The target was the putative ribonuclease YokI from Eubacteriales.

Target sequence (possibly one domain): MPKEYDIVEYGEKAPGFENHHGVMDKWLTENVDEYSSRAADSTSVRLTQDHHAQTKSIFQKWKIENFGFKGKVDWKNISPREIFNLSEQMFDAAGVPQNVRNDYYTELTSYLYKLLDKG

Starting nanobody binder, numbered sequentially along the chain: QVQLQESGGGLVQAGGSLRLSCAASGNSISPFIVGWYRQAPGKERELVASINTRGSTNYADSVKGRFTISRDNAKNTVYLQMNSLKPEDTAVYYCAAALDLFSPSPYLSLDEVNYWGQGTQVTVSS

Structure prediction before any mutation:
């Protein structure tokens, strides 16, 4: 049975849930040449719709604070440290347990190294 | 949250050895590049050694051949074996960790560090 906080491939859909890229998809697209936006096999965390909406609210607040209401994020100039901090704020908002975050980062790191090895 | 705690520092005569440990708690270090910085009085922090999630290592030129970094993810600990110690190695040694997102390089950049330890003093007497 699908559960909230499962680590899943982005394309693995389940009714009542949405798949969240813990490290933002756009950041990976702009900063990792081998990464393909929204790839079906990309690492994600299964969230309820309500929790996923809370991560989006955190992102919008962060965007306004750093780039203004009408500004666009300059993803290439967001450091790995800064994107990690944003990822943690979004995980906080969705109540993601620490062991799930660790598993997510471990799986993401493994995924990215596989892309680098093929490229 | 990861908390890093260093141990193994102390006073040693030149030519001696010490083994520093960096024990992590609160979460696993498995997705992190981990390394050791040191800071001598009046100097800036400098990277001594680092090790990425695949076990690849980086060393400062001044310690190559004398220091060895290793990691034991099962014990959630990173080690720095320091041999042939010199008075110039006297410093506070800090454990540091950064999420390993996409770098095959084991280099741990100061501006990427997510977590720091409190530091452990190493003093090498002549």
């Amino acid at each position: 049975m699908p559960k909230e906080y499962d680590i899943v491939e982005y394309g693995e859909k389940a009714p009542g849930f949405e798949n969240h890229h813990g490290v933002m998809d756009k950041w990976l697209t702009e900063n990792v040449d081998e990464y393909s936006s929204r790839a079906a096999d990309s690492t994600s965390v299964r969230l309820t719709q309500d929790h996923h909406a809370q991560t989006k609210s955190i992102f919008q607040k962060w965007k306004i604070e750093n780039f203004g209401f009408k500004g666009k994020v300059d993803w290439k100039n967001i450091s790995p440290r800064e994107i990690f901090n944003l990822s943690e704020q979004m995980f906080d908002a969705a109540g993601v347990p620490q062991n799930v975050r660790n598993d997510y980062y471990t799986e993401l790191t493994s995924y990215l190294y596989k892309l680098l090895d093929k490229g | 949250q990861v908390q890093l705690q260093e141990s193994g520092g102390g006073l040693v005569q030149a030519g001696g050895s010490l083994r520093l440990s960096c024990a992590a708690s609160g979460n696993s270090i498995s997705p992190f590049i981990v390394g050791w910085y040191r800071q001598a009085p009046g100097k800036e922090r400098e990277l001594v050694a680092s090790i990425n999630t695949r076990g690849s290592t980086n060393y400062a030129d001044s310690v190559k051949g004398r220091f060895t970094i290793s990691r034991d993810n099962a014990k959630n600990t990173v080690y720095l074996q320091m041999n042939s110690l010199k008075p110039e190695d006297t410093a506070v040694y800090y454990c540091a960790a950064a999420l390993d997102l996409f770098s095959p390089s084991p280099y741990l950049s100061l501006d990427e560090v997510n977590y720091w330890g409190q530091g452990t003093q190493v003093t090498v007497s002549s």

Every structure and binding effect described here was predicted by computation, not measured.

## Variant 1: Pro104 to Leu

Changing the binder's Pro104 to Leu, in CDR3, had a strongly negative predicted effect. The proline had only grazed target Tyr113 and Leu116, and the variant could not be placed reliably on the target. Such light contacts did not explain the loss, and the starting design remained the parent.

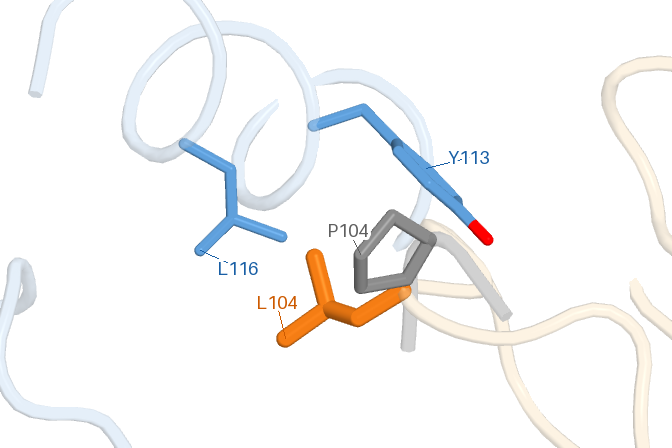
Pro104 to Leu, overlaid on the parent's pose near target Tyr113 and Leu116, with the old side chain gray, the new one orange and target residues blue. These views use one predicted model apiece and draw its polar contacts as dashes; the text counts only contacts that most of the models share.

## Variant 2: Pro31 to His

The predicted effect of Pro31 to His, in CDR1, was strongly negative. The proline had rested against target Tyr105 and Thr106, whereas histidine gave no dependable binding pose. A larger, polar ring may have fitted poorly there, or the loop may have needed proline's rigidity.

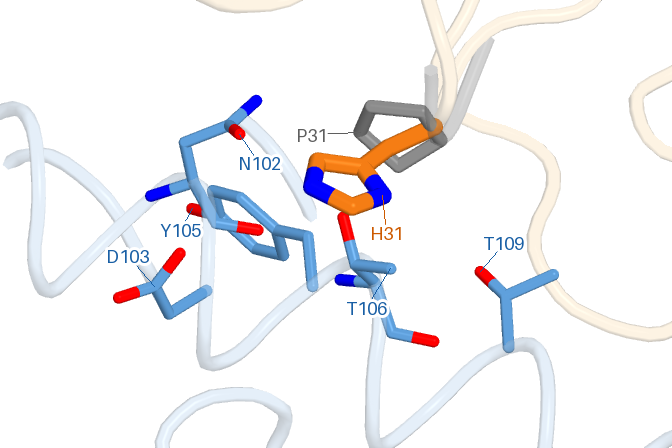
Pro31 to His, overlaid on the parent's pose, with target Asn102, Tyr105 and Thr106.

## Variant 3: Asp100 to Leu

Asp100 to Leu, in CDR3, was also strongly negative in the prediction. The aspartate had packed against target Thr109 and Tyr113, with a backbone hydrogen bond to the former and a side-chain hydrogen bond to the latter. Leucine has no polar group to replace that second bond, which may explain why its pose was uncertain.

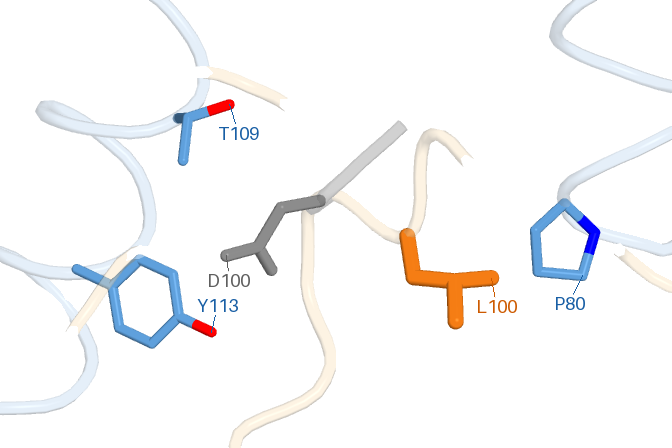
Asp100 to Leu, with target Pro80, Thr109 and Tyr113.

## Variant 4: Asn114 to Leu

Replacing Asn114 with Leu, in CDR3, had a strongly positive predicted effect. Asparagine had touched only target Phe84, while leucine packed against both Phe84 and Arg81. A nonpolar side chain probably suited the aromatic ring and arginine's hydrocarbon stem better.

Binder Asp111 and Val113 also gained backbone hydrogen bonds with Arg81, and binder Ser30 exchanged its hydrogen bond to target Thr106 for packing. This variant became the parent.

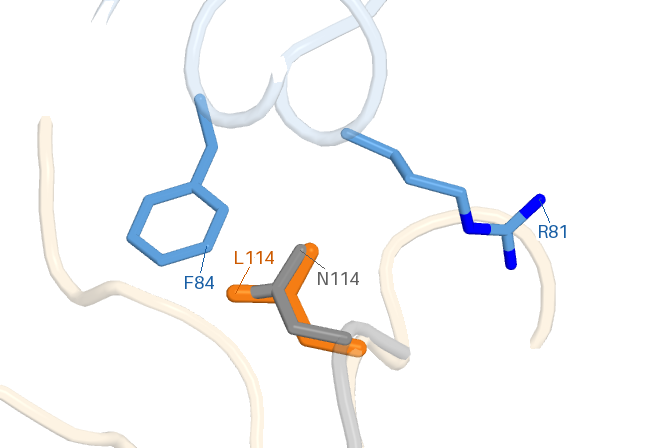
Asn114 to Leu, with target Arg81 and Phe84.

## Variant 5: Tyr115 to Val

For Tyr115 to Val, at the end of CDR3, the predicted effect was negative. Tyrosine had lain against target Phe84, but valine made no consistent contact, probably because it was too short. Binder Asp100 also stopped packing against target Thr109. Tyrosine was retained.

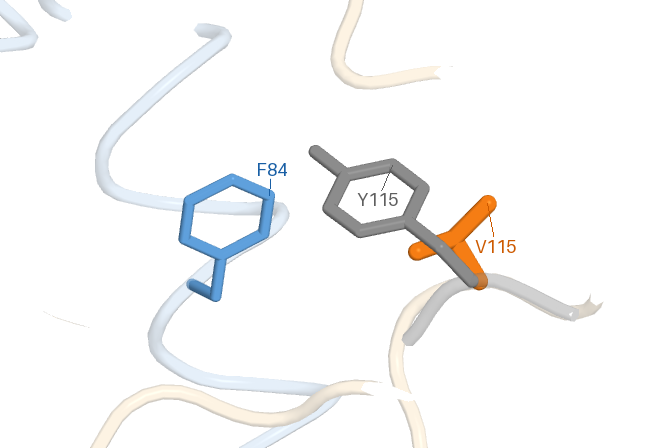
Tyr115 to Val, with target Phe84.

## Variant 6: Asp111 to Ser

Asp111 to Ser, in CDR3, left predicted binding essentially unchanged. Both residues hydrogen-bonded to target Arg81 through the backbone, suggesting that the negative charge contributed little. The parent kept its aspartate.

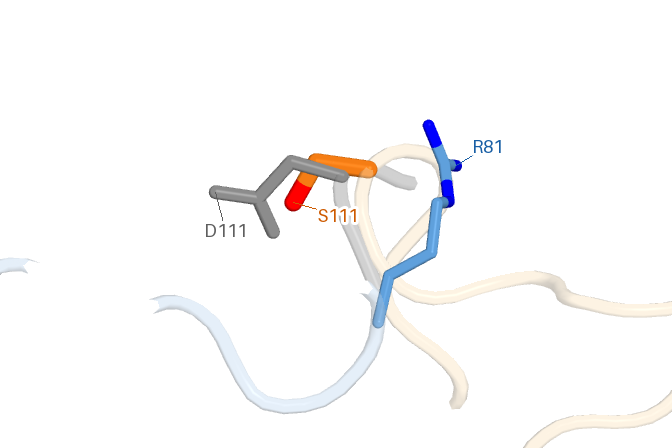
Asp111 to Ser, with target Arg81.

## Variant 7: Ser30 to Phe

A negative effect was predicted for Ser30 to Phe, in CDR1. Like serine, the ring packed only against target Thr106. Hydrogen bonds were lost between binder Asn27 and target Gln98, and between binder Ser103 and target Tyr113. The added bulk may have shifted the loops without finding a new partner, and it was not carried forward.

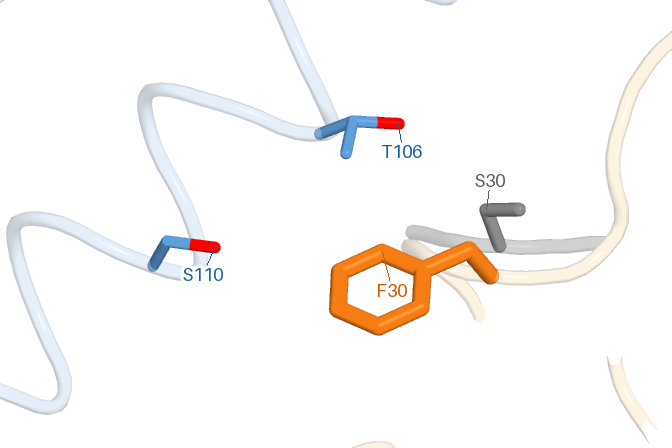
Ser30 to Phe, with target Thr106 and Ser110.

## Variant 8: Ser28 to Asn

The substitution of Ser28 to Asn, in CDR1, was neutral in the prediction. Asparagine preserved the backbone hydrogen bond to target Asn102 and added another through its side chain. The extra bond may merely have replaced one with water. Serine stayed.

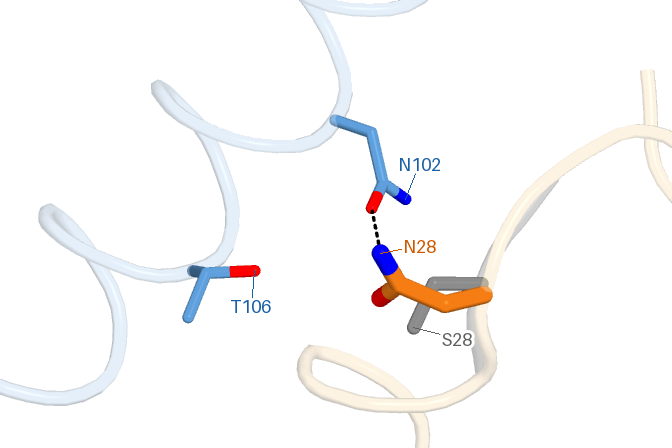
Ser28 to Asn, with target Asn102 and Thr106.

## Variant 9: Leu99 to Asp

Leu99 to Asp, in CDR3, produced a large negative predicted effect. Leucine had packed against the rings of target Phe84 and Tyr105, and without it no reliable complex emerged. Placing a charge against this hydrophobic patch was probably costly.

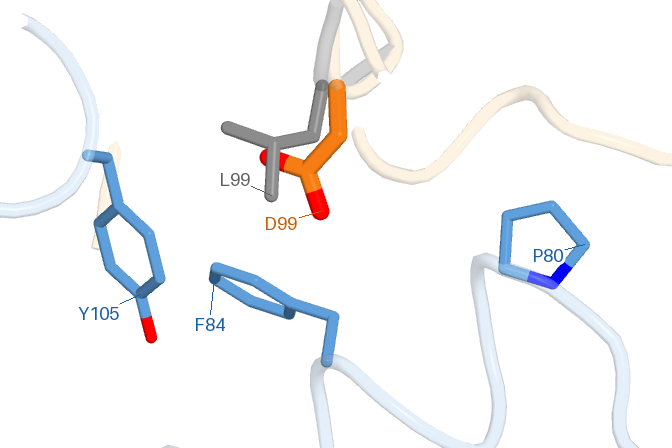
Leu99 to Asp, overlaid on the parent's pose, with target Pro80, Phe84 and Tyr105.

## Variant 10: Ser28 to Gly

With Ser28 to Gly, predicted binding hardly moved. The backbone hydrogen bond to target Asn102 gave way to a marginal contact, so neither that bond nor the serine hydroxyl appeared essential. The parent was unchanged.

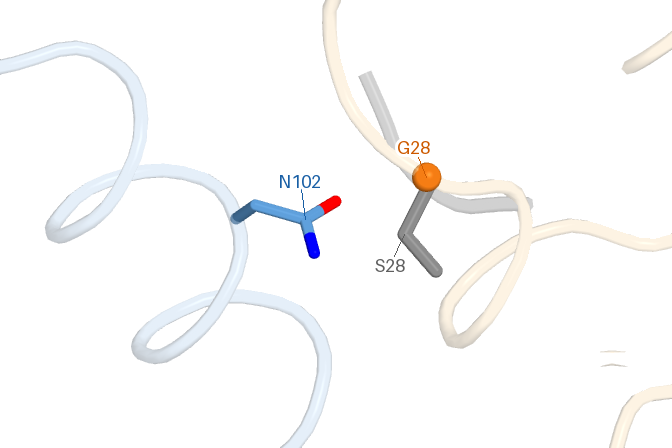
Ser28 to Gly, with target Asn102.

## Variant 11: Asn27 to Ser

Asn27 to Ser, in CDR1, had no appreciable predicted effect. Asparagine had hydrogen-bonded to target Gln98 and packed against target Asn102, whereas serine hydrogen-bonded to Asn102. One polar contact apparently stood in for the other, and the substitution was not adopted.

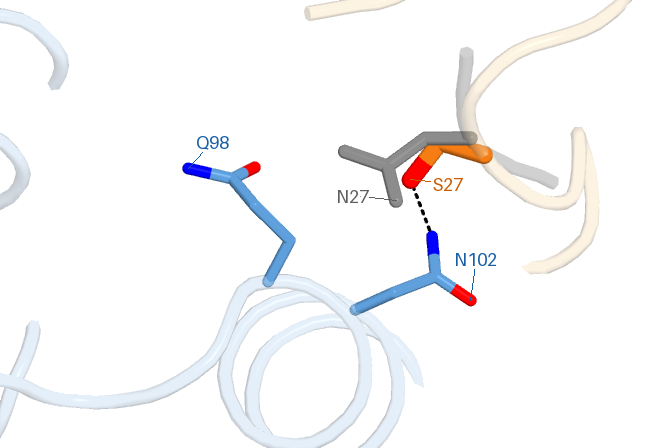
Asn27 to Ser, with target Gln98 and Asn102.

## Variant 12: Leu114 to Gly

The prediction for Leu114 to Gly was strongly negative. Packing against target Arg81 and Phe84 disappeared, and the binder took a different pose in which the glycine just brushed target Tyr113. This suggested that the leucine, which was kept, helped fix the binder's orientation.

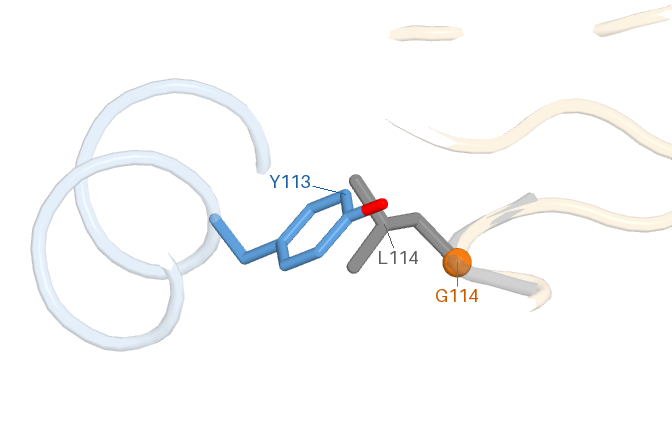
Leu114 to Gly, with the parent overlaid on the new pose beside target Tyr113.

## Variant 13: Ser28 to Tyr

Ser28 to Tyr had a negative predicted effect and was set aside. Tyrosine kept the backbone hydrogen bond to target Asn102 and added packing against it. Binder Asn27 lost its bond to target Gln98, and binder Ser30 switched from packing to hydrogen bonding with target Thr106. These shifts did not clearly explain the result, but since Asn and Gly were tolerated, the ring may have been too bulky.

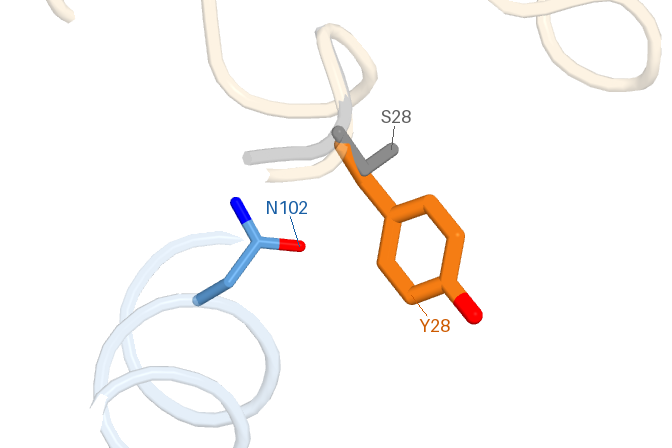
Ser28 to Tyr, with target Asn102.

## Variant 14: Leu101 to Phe

For Leu101 to Phe, in CDR3, the predicted effect was positive. Leucine had contacted target Trp27 and Leu112, while phenylalanine reached Val23, Tyr105, Leu108 and Leu112. The larger ring probably filled this hydrophobic site more completely.

Binder Phe102 lost contact with target Val32 and gained it with Phe84. Backbone hydrogen bonds from binder Asp100 to target Thr109 and from binder Ser103 to target Tyr113 were lost, but the packing apparently outweighed them. This variant became the parent.

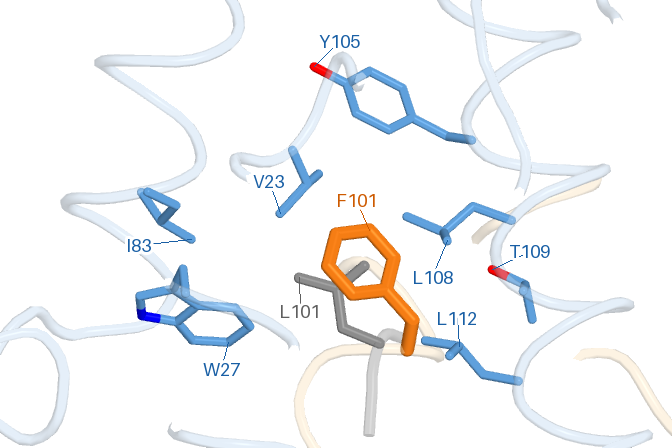
Leu101 to Phe, with target Val23, Trp27, Tyr105, Leu108 and Leu112.

## Variant 15: Leu99 to Arg

Leu99 to Arg was predicted to be strongly negative. Leucine's packing against target Phe84 and Tyr105 gave way to an unresolved binding pose. With charges of both signs now disfavored, the site appeared to need a nonpolar residue.

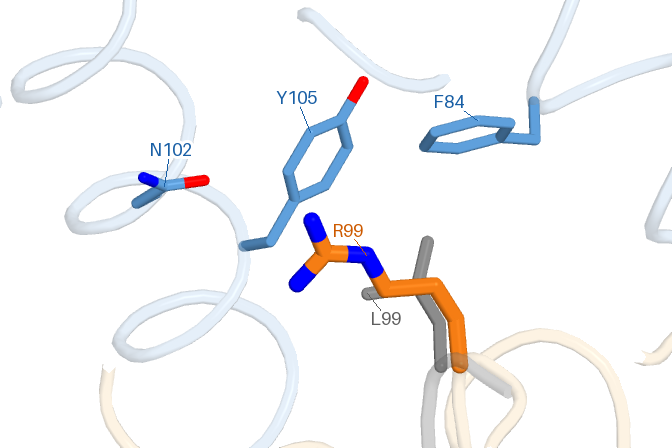
Leu99 to Arg, with target Phe84, Asn102 and Tyr105.

## Variant 16: Pro104 to Leu

Pro104 to Leu, made on the current parent, had a large positive predicted effect. Here the proline already packed against target Tyr113 and Leu116, and leucine extended that hydrophobic contact to Leu112. Binder Ser105 gained a backbone hydrogen bond with Tyr113.

The same substitution had been strongly negative in variant 1, before Leu114 and Phe101 were present. One or both may have seated CDR3 so that the leucine could fit, but their roles were not separated. This variant became the parent.

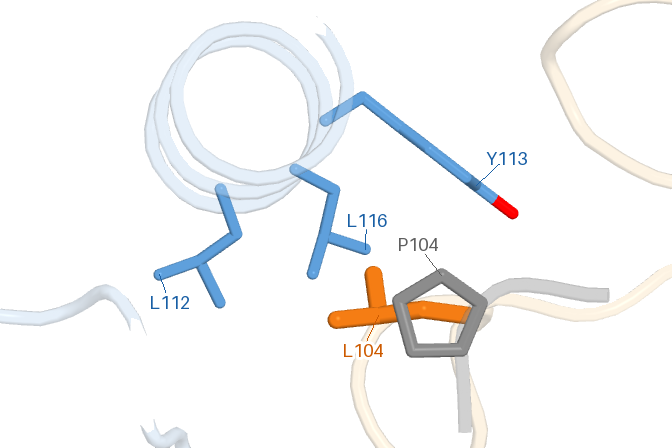
Pro104 to Leu, with target Leu112, Tyr113 and Leu116.

## Variant 17: Pro31 to Glu

Changing Pro31 to Glu gave a strongly negative predicted effect. Glutamate retained proline's packing against target Asn102, Tyr105 and Thr106 and added a hydrogen bond to Thr106. Among other shifts, binder Ser28 lost its bond to Asn102, and binder Phe101 lost the parent's contact with target Trp27 while gaining Thr109.

The contacts alone did not account for so large a loss. As with histidine, the cause may have been greater size and polarity or a less rigid loop. Proline was retained.

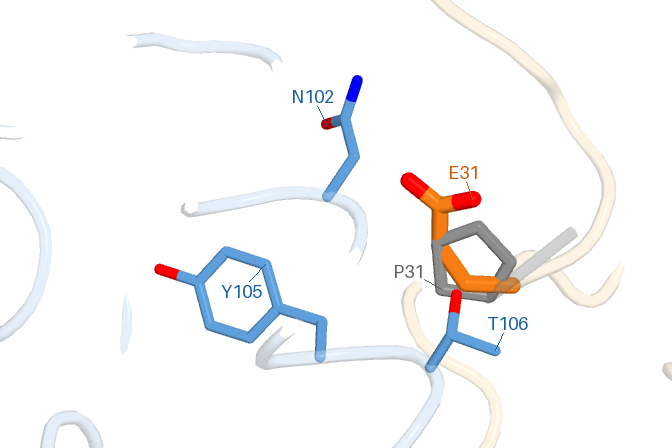
Pro31 to Glu, with target Asn102, Tyr105 and Thr106.

## Final design and interface preferences

The best design was variant 16, carrying Asn114 to Leu, Leu101 to Phe and Pro104 to Leu. Its interface was modelled with confidence, and its predicted binding was far better than that of the starting design.

Final sequence: QVQLQESGGGLVQAGGSLRLSCAASGNSISPFIVGWYRQAPGKERELVASINTRGSTNYADSVKGRFTISRDNAKNTVYLQMNSLKPEDTAVYYCAAALDFFSLSPYLSLDEVLYWGQGTQVTVSS

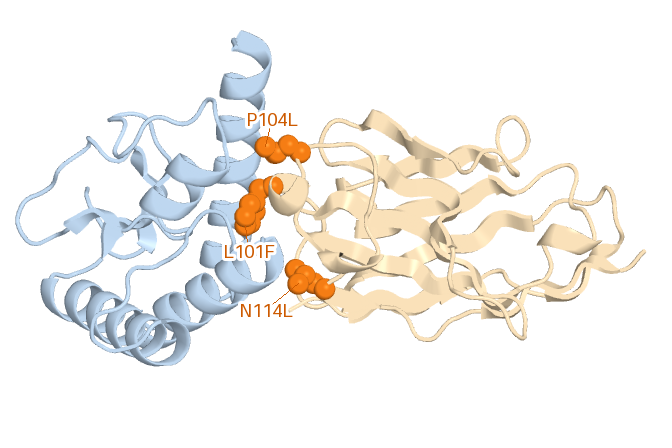
The final complex, with the target pale blue, the binder pale orange and the substituted side chains as orange spheres.

The predictions favored hydrophobic CDR3 side chains against the target's largely helical surface. These were Leu99 against target Phe84 and Tyr105, Leu114 against Arg81 and Phe84, and the aromatic Phe101 against Val23, Trp27, Ile83, Tyr105 and Leu108. Leu104 against target Leu112, Tyr113 and Leu116 was favored only with the earlier two substitutions in place. Binder Phe102 and the salt bridge from binder Arg54 to target Asp117 also contributed contacts, but neither was varied.

The predictions also favored keeping the binder's compact Pro31, its hydrogen-bonding Asp100 against target Tyr113, and Tyr115. Binder positions 27, 28 and 111 tolerated the small or polar replacements tried, without gain. They disfavored a charge at binder position 99, larger polar residues at 31, leucine at 100, aromatic bulk at 28 or 30, and smaller side chains at 114 or 115.